Side-chain replacements in an antibody against a Faecalibacillus DUF4351 protein

The starting design is an antibody Fv that sits against helices of its target, a DUF4351 domain-containing protein from Faecalibacillus, possibly just one domain of it. All structures and outcomes here are computed predictions, untested by experiment.

Target: EGEVLGLEKGETIGIEKGKSDTLKEQLKVKLGTLSRPLENQLTNTSLEKLNELTLNIFNVTNEEDVLKIIN

Starting design: VH: QVQLQESGPGLVKPSQTLSLTCSFSGFSFTDIFEIIGWIRQPSGKGLEWLAHIFGDGYKRYNPSLKSRLTISKDTSKNQVSLKITSVTAADTAVYFCARQNIPGGYTADWGQGTLVTVSS VL: DIQMTQSTSSLSASVGDRVTITCRASQDINNRLSWYQQKPGKAVKLLIYYASKLQSGVPSRFSGSGSGTDYTLTISSLQQEDFATYFCLQISSTGDTFGQGTKLEIK

A model of the two together, with the target as the first chain:
């Protein structure tokens, strides 16, 4: 059971990192730059909030919009 | 062109597990902005979202049904599957799979649906 | 869990009429609202996404408006082919929810 839970946790961490990295890239394209504080915050953002940002990315026009979604 | 096709058993007995497969083509299902989901519609009733899965494997379930649902993908076969355990007559419906793509332009593509009847 | 309410289950109208269909969310859904058209024997068709953006290939007589919890689909001049059932859908991190549907019938 601990081994199964460890594998599931490892898979979730991988999805979280991949989604965070992809969102950072898309935001840099969309906004031109991405501040280091926001980059760091996105690295520490939960899967639930990363998913919310994914669903809203068309509506993001500045970093404040991102902060409203992930905070 | 984007195509999605549902396949299912047609008839399932109560208490059994319903298994559905969505076979798709015309897009790559690998990034976080591709979503395939399952929706059902009982005869004469509205649409009910069941689950969806993102191209990166992240899954979301209808909370009222979550304990009975499992969604998965098989990237090598271009398929997304849904299982519903312990079915009853309330699970009789037309089942649809649908694709959403979020970045670069919102798109939504639905399959034609497959009827599943739960009857003894 | 976000509830979507379409208070009108059926509407009668004539060709040429302006028709509005409303949808209310139980909480702010941040314009993550789509409108769909369903006809018997046909694939479900997306009309409007992100509350107000017209899907490619959809006639301009369809428009969407609203924000927060209240959203509206408008058909500015009803055509024969527009008699169908219309559903709203919200998409969120906690799940997706359809409205009950509004059947638009010929008068």
């Amino acid at each position: 059971e601990g081994e199964v839970l460890g594998l599931e946790k490892g898979e979730t961490i991988g999805i979280e990192k991949g989604k965070s990295d992809t969102l950072k890239e898309q935001l840099k394209v969309k906004l031109g730059t991405l501040s280091r504080p926001l980059e760091n915050q996105l690295t520490n953002t939960s899967l639930e909030k990363l998913n919310e940002l994914t669903l809203n990315i068309f509506n993001v026009t500045n970093e404040e919009d991102v902060l409203k979604i992930i905070n | 062109q984007v195509q999605l096709q549902e396949s299912g058993p047609g008839l399932v007995k109560p208490s059994q597990t319903l298994s559905l497969t969505c076979s798709f083509s015309g897009f790559s299902f690998t990034d976080i902005f591709e979503i395939i989901g399952w929706i059902r519609q009982p005869s004469g009733k509205g649409l009910e979202w069941l689950a969806h899965i993102f191209g990166d494997g992240y899954k979301r379930y209808n909370p009222s049904l979550k304990s009975r649902l499992t969604i998965s993908k098989d990237t090598s076969k271009n398929q997304v599957s849904l299982k519903i355990t312990s079915v009853t007559a309330a699970d009789t419906a037309v089942y649809f799979c649908a694709r959403q793509n979020i970045p670069g332009g919102y798109t939504a593509d639905w399959g034609q649906g497959t009827l599943v009847t739960v009857s003894s | 869990d976000i509830q979507m309410t379409q208070s009108t289950s059926s509407l009668s109208a004539s060709v040429g009429d302006r028709v509005t269909i409303t949808c209310r969310a139980s909480q702010d859904i941040n314009n993550r609202l789509s409108w769909y058209q369903q006809k018997p024997g046909k694939a479900v068709k997306l009309l409007i996404y992100y509350a107000s953006k017209l899907q490619s290939g959809v006639p301009s007589r369809f428009s969407g408006s609203g924000s927060g919890t209240d959203y509206t689909l408008t058909i500015s001049s009803l055509q024969q082919e527009d008699f169908a059932t219309y559903f709203c859908l919200q998409i969120s991190s906690t799940g997706d929810t359809f409205g009950q549907g509004t059947k638009l019938e010929i008068k």

Numbering is sequential along each chain, and antibody residues are marked VH or VL. VH Ile32 and Phe33 cover a patch around target Leu23 and Thr54, while VH Asp56 forms a salt bridge with target Lys19. VH Ile102 and VL Ile91 meet target Leu55, and VL Tyr50 lies against target Phe58.

The first candidate is VH Pro103Leu + VL Arg32Asn + VL Ser92Arg. The proline grazes target Phe58, the arginine pairs with Glu52 and touches Asn56, and the serine brushes Glu52 and Leu55. It ranks higher and becomes the best design so far. VH Leu103 reaches target Gln26, VL Asn32 hydrogen-bonds to target Asn56, and VL Arg92 takes over the salt bridge. Adding contacts while preserving the charge pair probably helps.

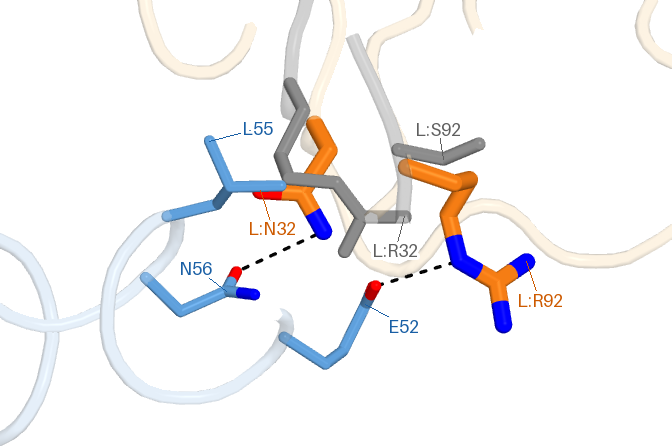
VL Arg32Asn + Ser92Arg, with old side chains gray, new ones orange, and target Glu52, Leu55 and Asn56 blue. Each close-up shows one of several predicted models, with close polar atoms joined by dashes; the description keeps to bonds found in a majority of the models.

Next comes VH Ile36Val + Ile102Leu + Gly104Lys. VH Ile36 has no steady partner, VH Ile102 rests on target Thr54 and Leu55, and the glycine skims target Phe58. The predicted effect is strongly negative. No reliable pose emerges, so contacts cannot explain the loss.

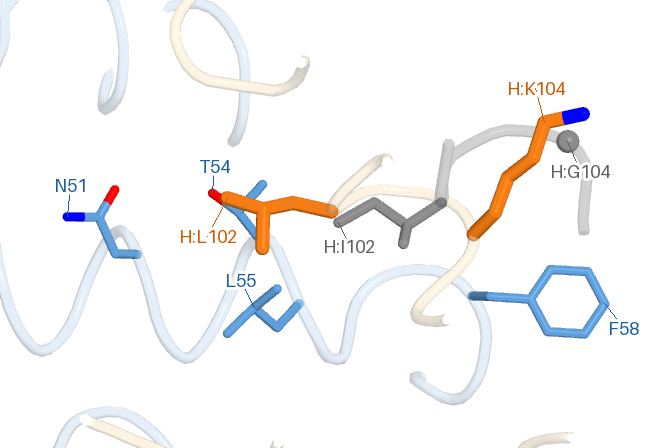
VH Ile102Leu + Gly104Lys, overlaid on the earlier pose, near target Thr54, Leu55 and Phe58.

In VH Ile32Phe + Tyr58Ile + Gly105Ser, the original isoleucine contacts target Lys19, Thr22, Leu23 and Thr54, the tyrosine meets Leu47 and Asn51, and the glycine grazes Phe58. This candidate ranks far lower and cannot be placed with confidence. A flat ring may fit poorly where the branched isoleucine sits.

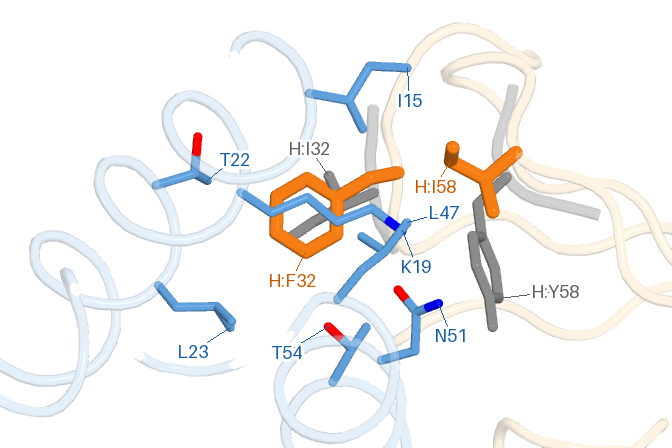
VH Ile32Phe + Tyr58Ile beside target Lys19, Leu23, Leu47 and Asn51.

VH Ile102Leu + VL Asn32Trp + VL Arg92Gly alters the packing against target Thr54 and Leu55, the hydrogen bond to Asn56 and the salt bridge to Glu52. It is predicted to be tolerated, ranking about level, and is not kept. Leucine retains isoleucine's partners, and tryptophan covers target Asn56 and Asn59, perhaps offsetting the lost salt bridge and other lost contacts.

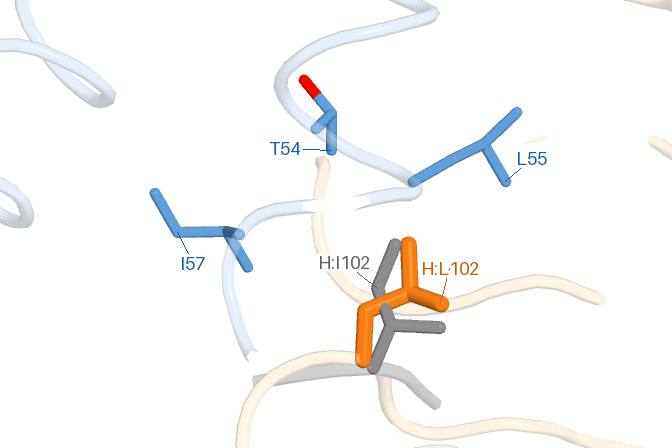
VH Ile102Leu with target Thr54, Leu55 and Ile57.

VH Ile32Tyr + VL Ser93Arg + VL Thr94Lys replaces the isoleucine on the target's Leu23 patch, a serine hydrogen-bonded to target Glu52 and the Glu48 backbone, and a threonine touching Glu48. It is predicted to be severely damaging, leaving the pose uncertain. Positive charges might seem suited to these glutamates, but long side chains may disrupt serine's close hydrogen bonds, and the tyrosine could also be responsible.

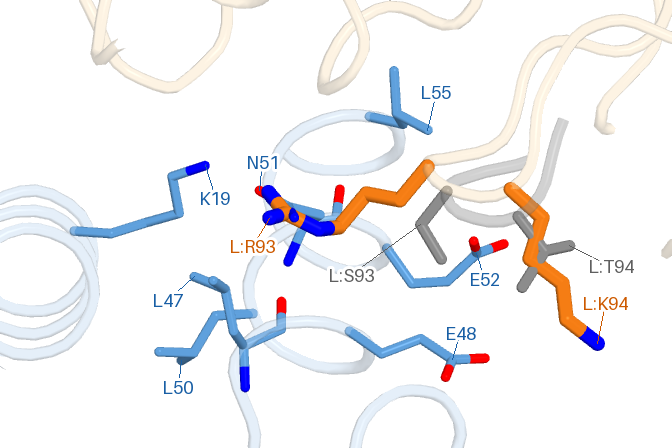
VL Ser93Arg + Thr94Lys, overlaid on the earlier pose, near target Glu48, Asn51 and Glu52.

With VH Ile32Phe + Ile102Leu + Leu103Gly, the outgoing residues touch the target at the Leu23 patch, at Thr54 and Leu55, and at Gln26, respectively. The candidate ranks lower, without a dependable pose. Since VH Leu102 has been tolerated once, the ring or the loss of the VH Leu103 side chain seems the likelier cause.

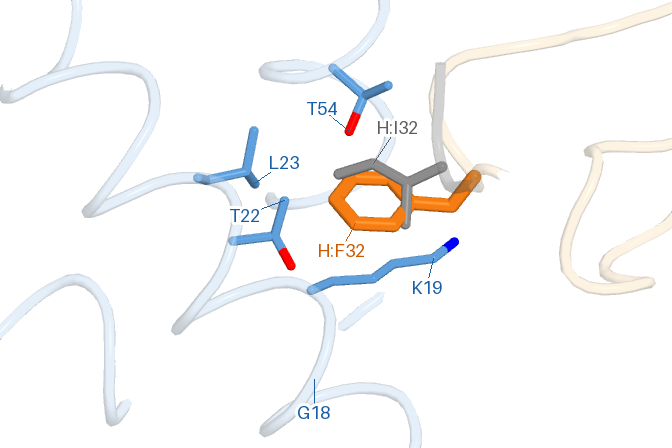
VH Ile32Phe among target Lys19, Thr22, Leu23 and Thr54.

VH Ile35Phe + Asp56Trp + Gly105Phe puts aromatics in place of a light contact with target Leu55, the salt bridge to Lys19 and a light contact with Phe58. The predicted effect is negative. The pose shifts, with tryptophan lying on target Asn51 and Leu55 and neither phenylalanine finding a steady partner. The new packing apparently fails to repay the lost charge pair.

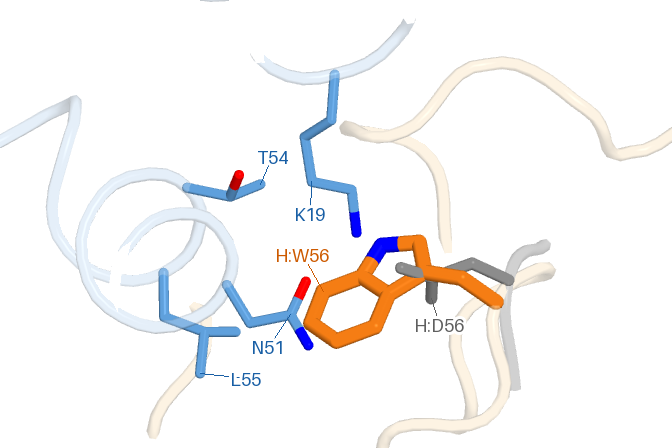
VH Asp56Trp, with the old binder overlaid on the new pose, near target Lys19, Asn51 and Leu55.

Now consider VH Phe33Thr + VH Phe54Met + VL Asn32Ser. The first phenylalanine spans target Thr22, Leu23, Gln26, Thr54 and Ile57, the second meets Asn51 and Leu55, and the asparagine bonds to Asn56. These replacements are predicted to destabilize the complex, and the pose is unresolved. Threonine is probably too small to cover the same surface as the ring.

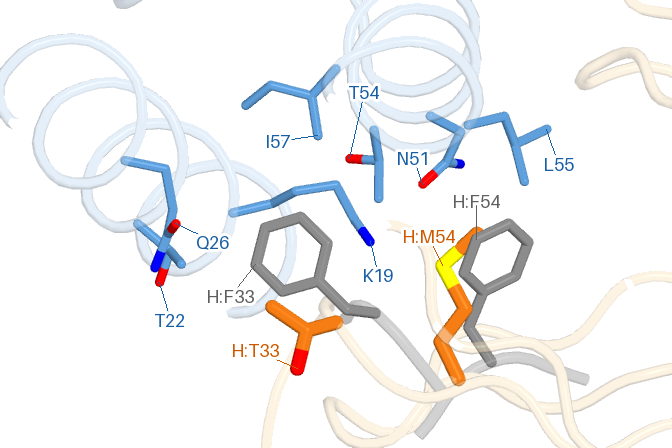
VH Phe33Thr + Phe54Met facing target Gln26, Asn51, Leu55 and Ile57.

VH Ile32Trp + VH Phe54Gln + VL Asn32Tyr again changes the residues facing the target's Leu23 patch, Asn51 and Leu55, and Asn56. It ranks far lower, with no trustworthy pose. Every aromatic tried at VH 32 accompanies a loss, which suggests limited room, although none is tested alone.

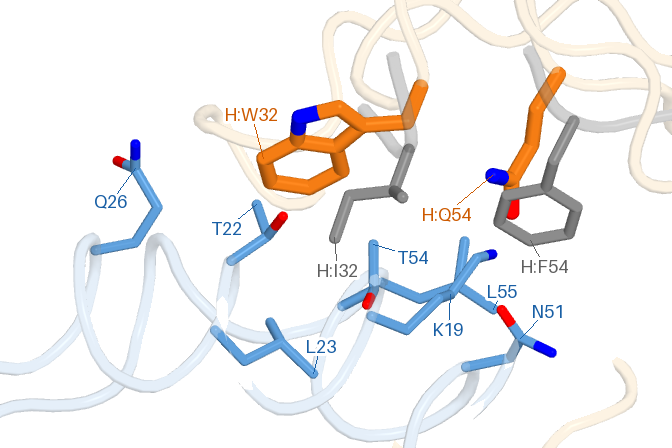
VH Ile32Trp + Phe54Gln near target Lys19, Leu23, Asn51 and Leu55.

In VH Ile102Leu + VH Gly104Lys + VL Arg92Ser, the isoleucine lies on target Thr54 and Leu55, the glycine skims Phe58, and the arginine pairs with Glu52. The combination is predicted to be advantageous and is carried forward. Leucine keeps the same partners, lysine only brushes target Phe58, and the salt bridge disappears, while VH Tyr58 gains a hydrogen bond to target Asn51. These contacts hardly explain the gain. Both VH replacements also occur in an earlier, much poorer candidate, so context evidently matters.

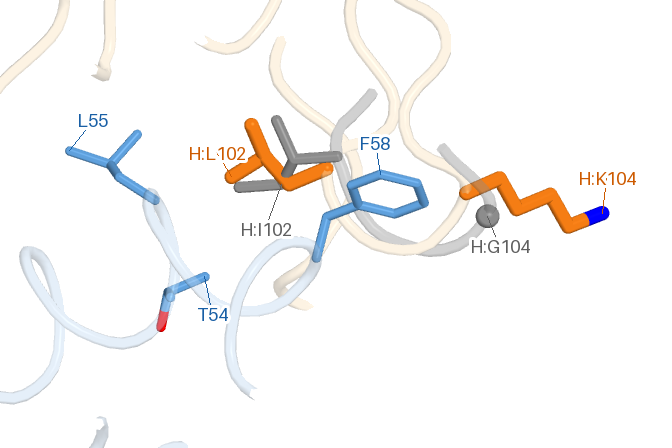
VH Ile102Leu + Gly104Lys beside target Thr54, Leu55 and Phe58.

VH Phe33Leu + VH Leu102Ile + VL Asn30Ser changes the ring spanning target Leu23 and Ile57, the leucine on Thr54 and Leu55, and an asparagine with no steady contact. The predicted effect is strongly negative, and no pose is convincing. Hydrophobic character alone may be insufficient at VH 33, though the reversion at VH 102 could contribute.

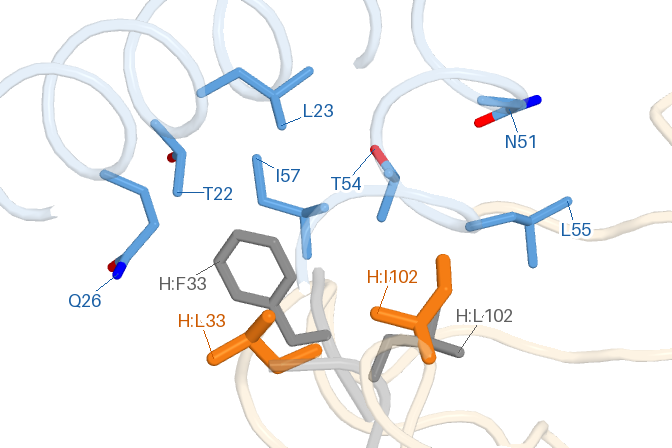
VH Phe33Leu + Leu102Ile, overlaid on the earlier pose, near target Leu23, Thr54, Leu55 and Ile57.

VH Phe33Trp + Tyr58Phe + Leu103Tyr replaces that same ring, the tyrosine bonded to target Asn51, and the leucine on target Gln26 and Ile57. It ranks lower than the best design so far. Most packing survives, but tryptophan loses target Thr22, phenylalanine lacks the hydrogen-bonding hydroxyl, and the new tyrosine misses target Ile57. These small losses plausibly add up.

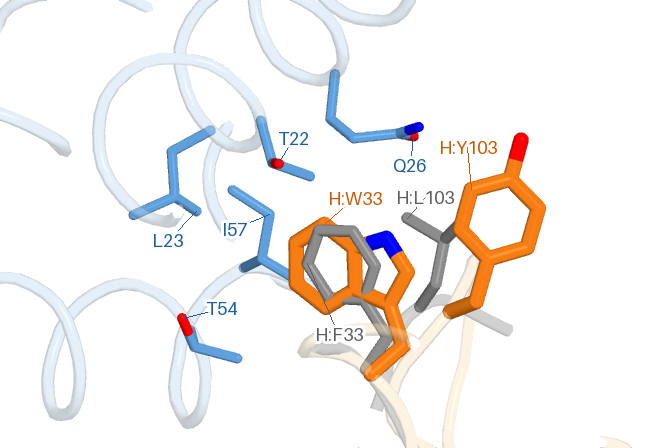
VH Phe33Trp + Leu103Tyr with target Thr22, Gln26 and Ile57.

VH Ile35Pro + His52Phe + Phe54Leu involves lightly engaged residues: the isoleucine grazes target Leu55, the histidine has no steady contact, and the phenylalanine now only brushes target Lys19 and Thr54. The set is predicted to stabilize the complex and is kept. In a shifted pose, VH Phe52 and Leu54 both meet target Leu55, VH Arg60 pairs with target Glu52, and VH Leu102 forms a backbone-to-backbone hydrogen bond with target Phe58. Burying the target's leucine may help outweigh the losses, which include the VH Tyr58 hydrogen bond.

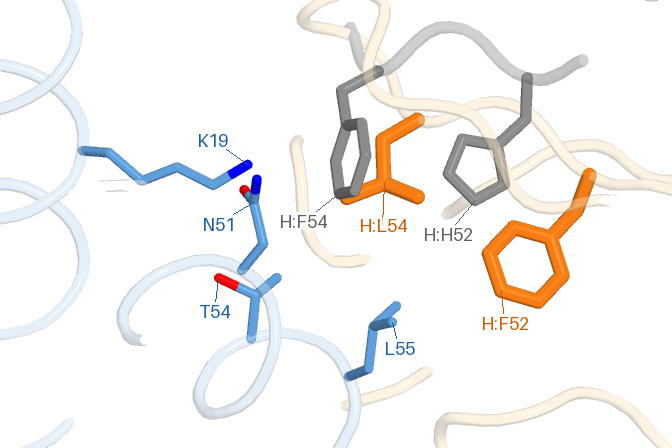
VH His52Phe + Phe54Leu around target Asn51, Thr54 and Leu55.

In VH Ile36Val + VL Tyr50Met + VL Ser92Arg + VL Asp96Tyr, none of the outgoing residues steadily touches the target in the current pose. The candidate ranks higher and becomes the best design so far. VL Met50 settles against target Phe58, VL Arg92 just reaches target Asn56 and Asn59, and the other two make no steady contact. Flexible methionine fitting an aromatic ring is a plausible reason, but its contribution is not isolated.

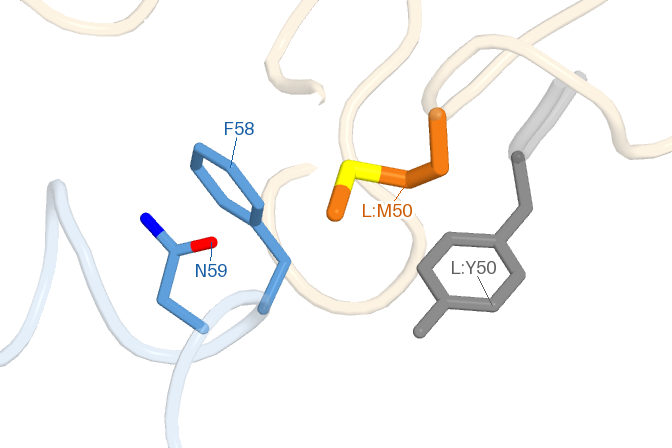
VL Tyr50Met beside target Phe58 and Asn59.

VH Arg60Ala + VH Gly105Trp + VL Ile91Met replaces an arginine now resting on target Leu55, a glycine skimming Phe58 and an isoleucine packed against Phe58. It is predicted to be severely damaging. Tryptophan reaches target Asn56, Phe58 and Asn59, but alanine and methionine hold no steady contacts. VH Ile32 and Leu102 both lose target Thr54, and the latter also loses Leu55. The bulky ring may lever the central interface apart.

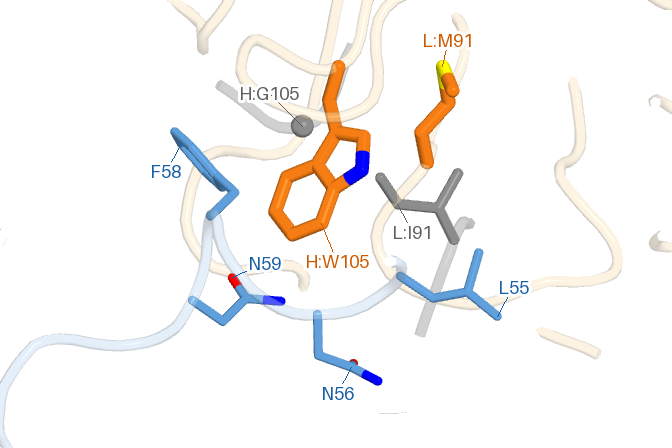
VH Gly105Trp + VL Ile91Met near target Leu55, Asn56, Phe58 and Asn59.

The best design overall ranks far above the start. It carries VH Ile35Pro + Ile36Val + His52Phe + Phe54Leu + Ile102Leu + Pro103Leu + Gly104Lys and VL Arg32Asn + Tyr50Met + Ser92Arg + Asp96Tyr.

Final design: VH: QVQLQESGPGLVKPSQTLSLTCSFSGFSFTDIFEPVGWIRQPSGKGLEWLAFILGDGYKRYNPSLKSRLTISKDTSKNQVSLKITSVTAADTAVYFCARQNLLKGYTADWGQGTLVTVSS VL: DIQMTQSTSSLSASVGDRVTITCRASQDINNNLSWYQQKPGKAVKLLIYMASKLQSGVPSRFSGSGSGTDYTLTISSLQQEDFATYFCLQIRSTGYTFGQGTKLEIK

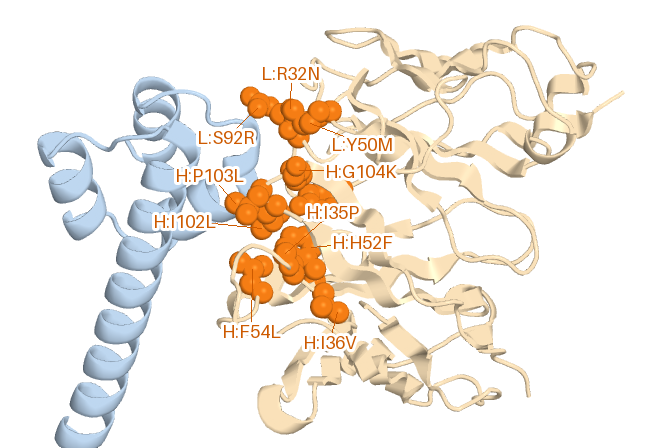
The whole final complex, with the target pale blue, the binder pale orange and side chains differing from the start as orange spheres.

The predictions favor closely fitted hydrophobic side chains against this target's helices. Isoleucine at VH 32 and phenylalanine at VH 33 cover the surface around target Thr22 and Thr54, with VH Leu103 on neighboring target Gln26 and Ile57. VH Phe52, Tyr58, Arg60 and Leu102 surround target Leu55, while VL Asn32, Met50 and Ile91 gather around target Phe58. The favored polar links join VH Asp56 to target Lys19, VL Asn32 to target Asn59, and the backbones of VH Leu102 and target Phe58. A salt bridge to target Glu52 appears dispensable.

Because replacements come in groups, the warnings are inferences. The predictions disfavor aromatics at VH 32, smaller or larger substitutes for VH Phe33, loss of the charge at VH 56, added bulk at VH Gly105, and long basic side chains at VL 93 and 94.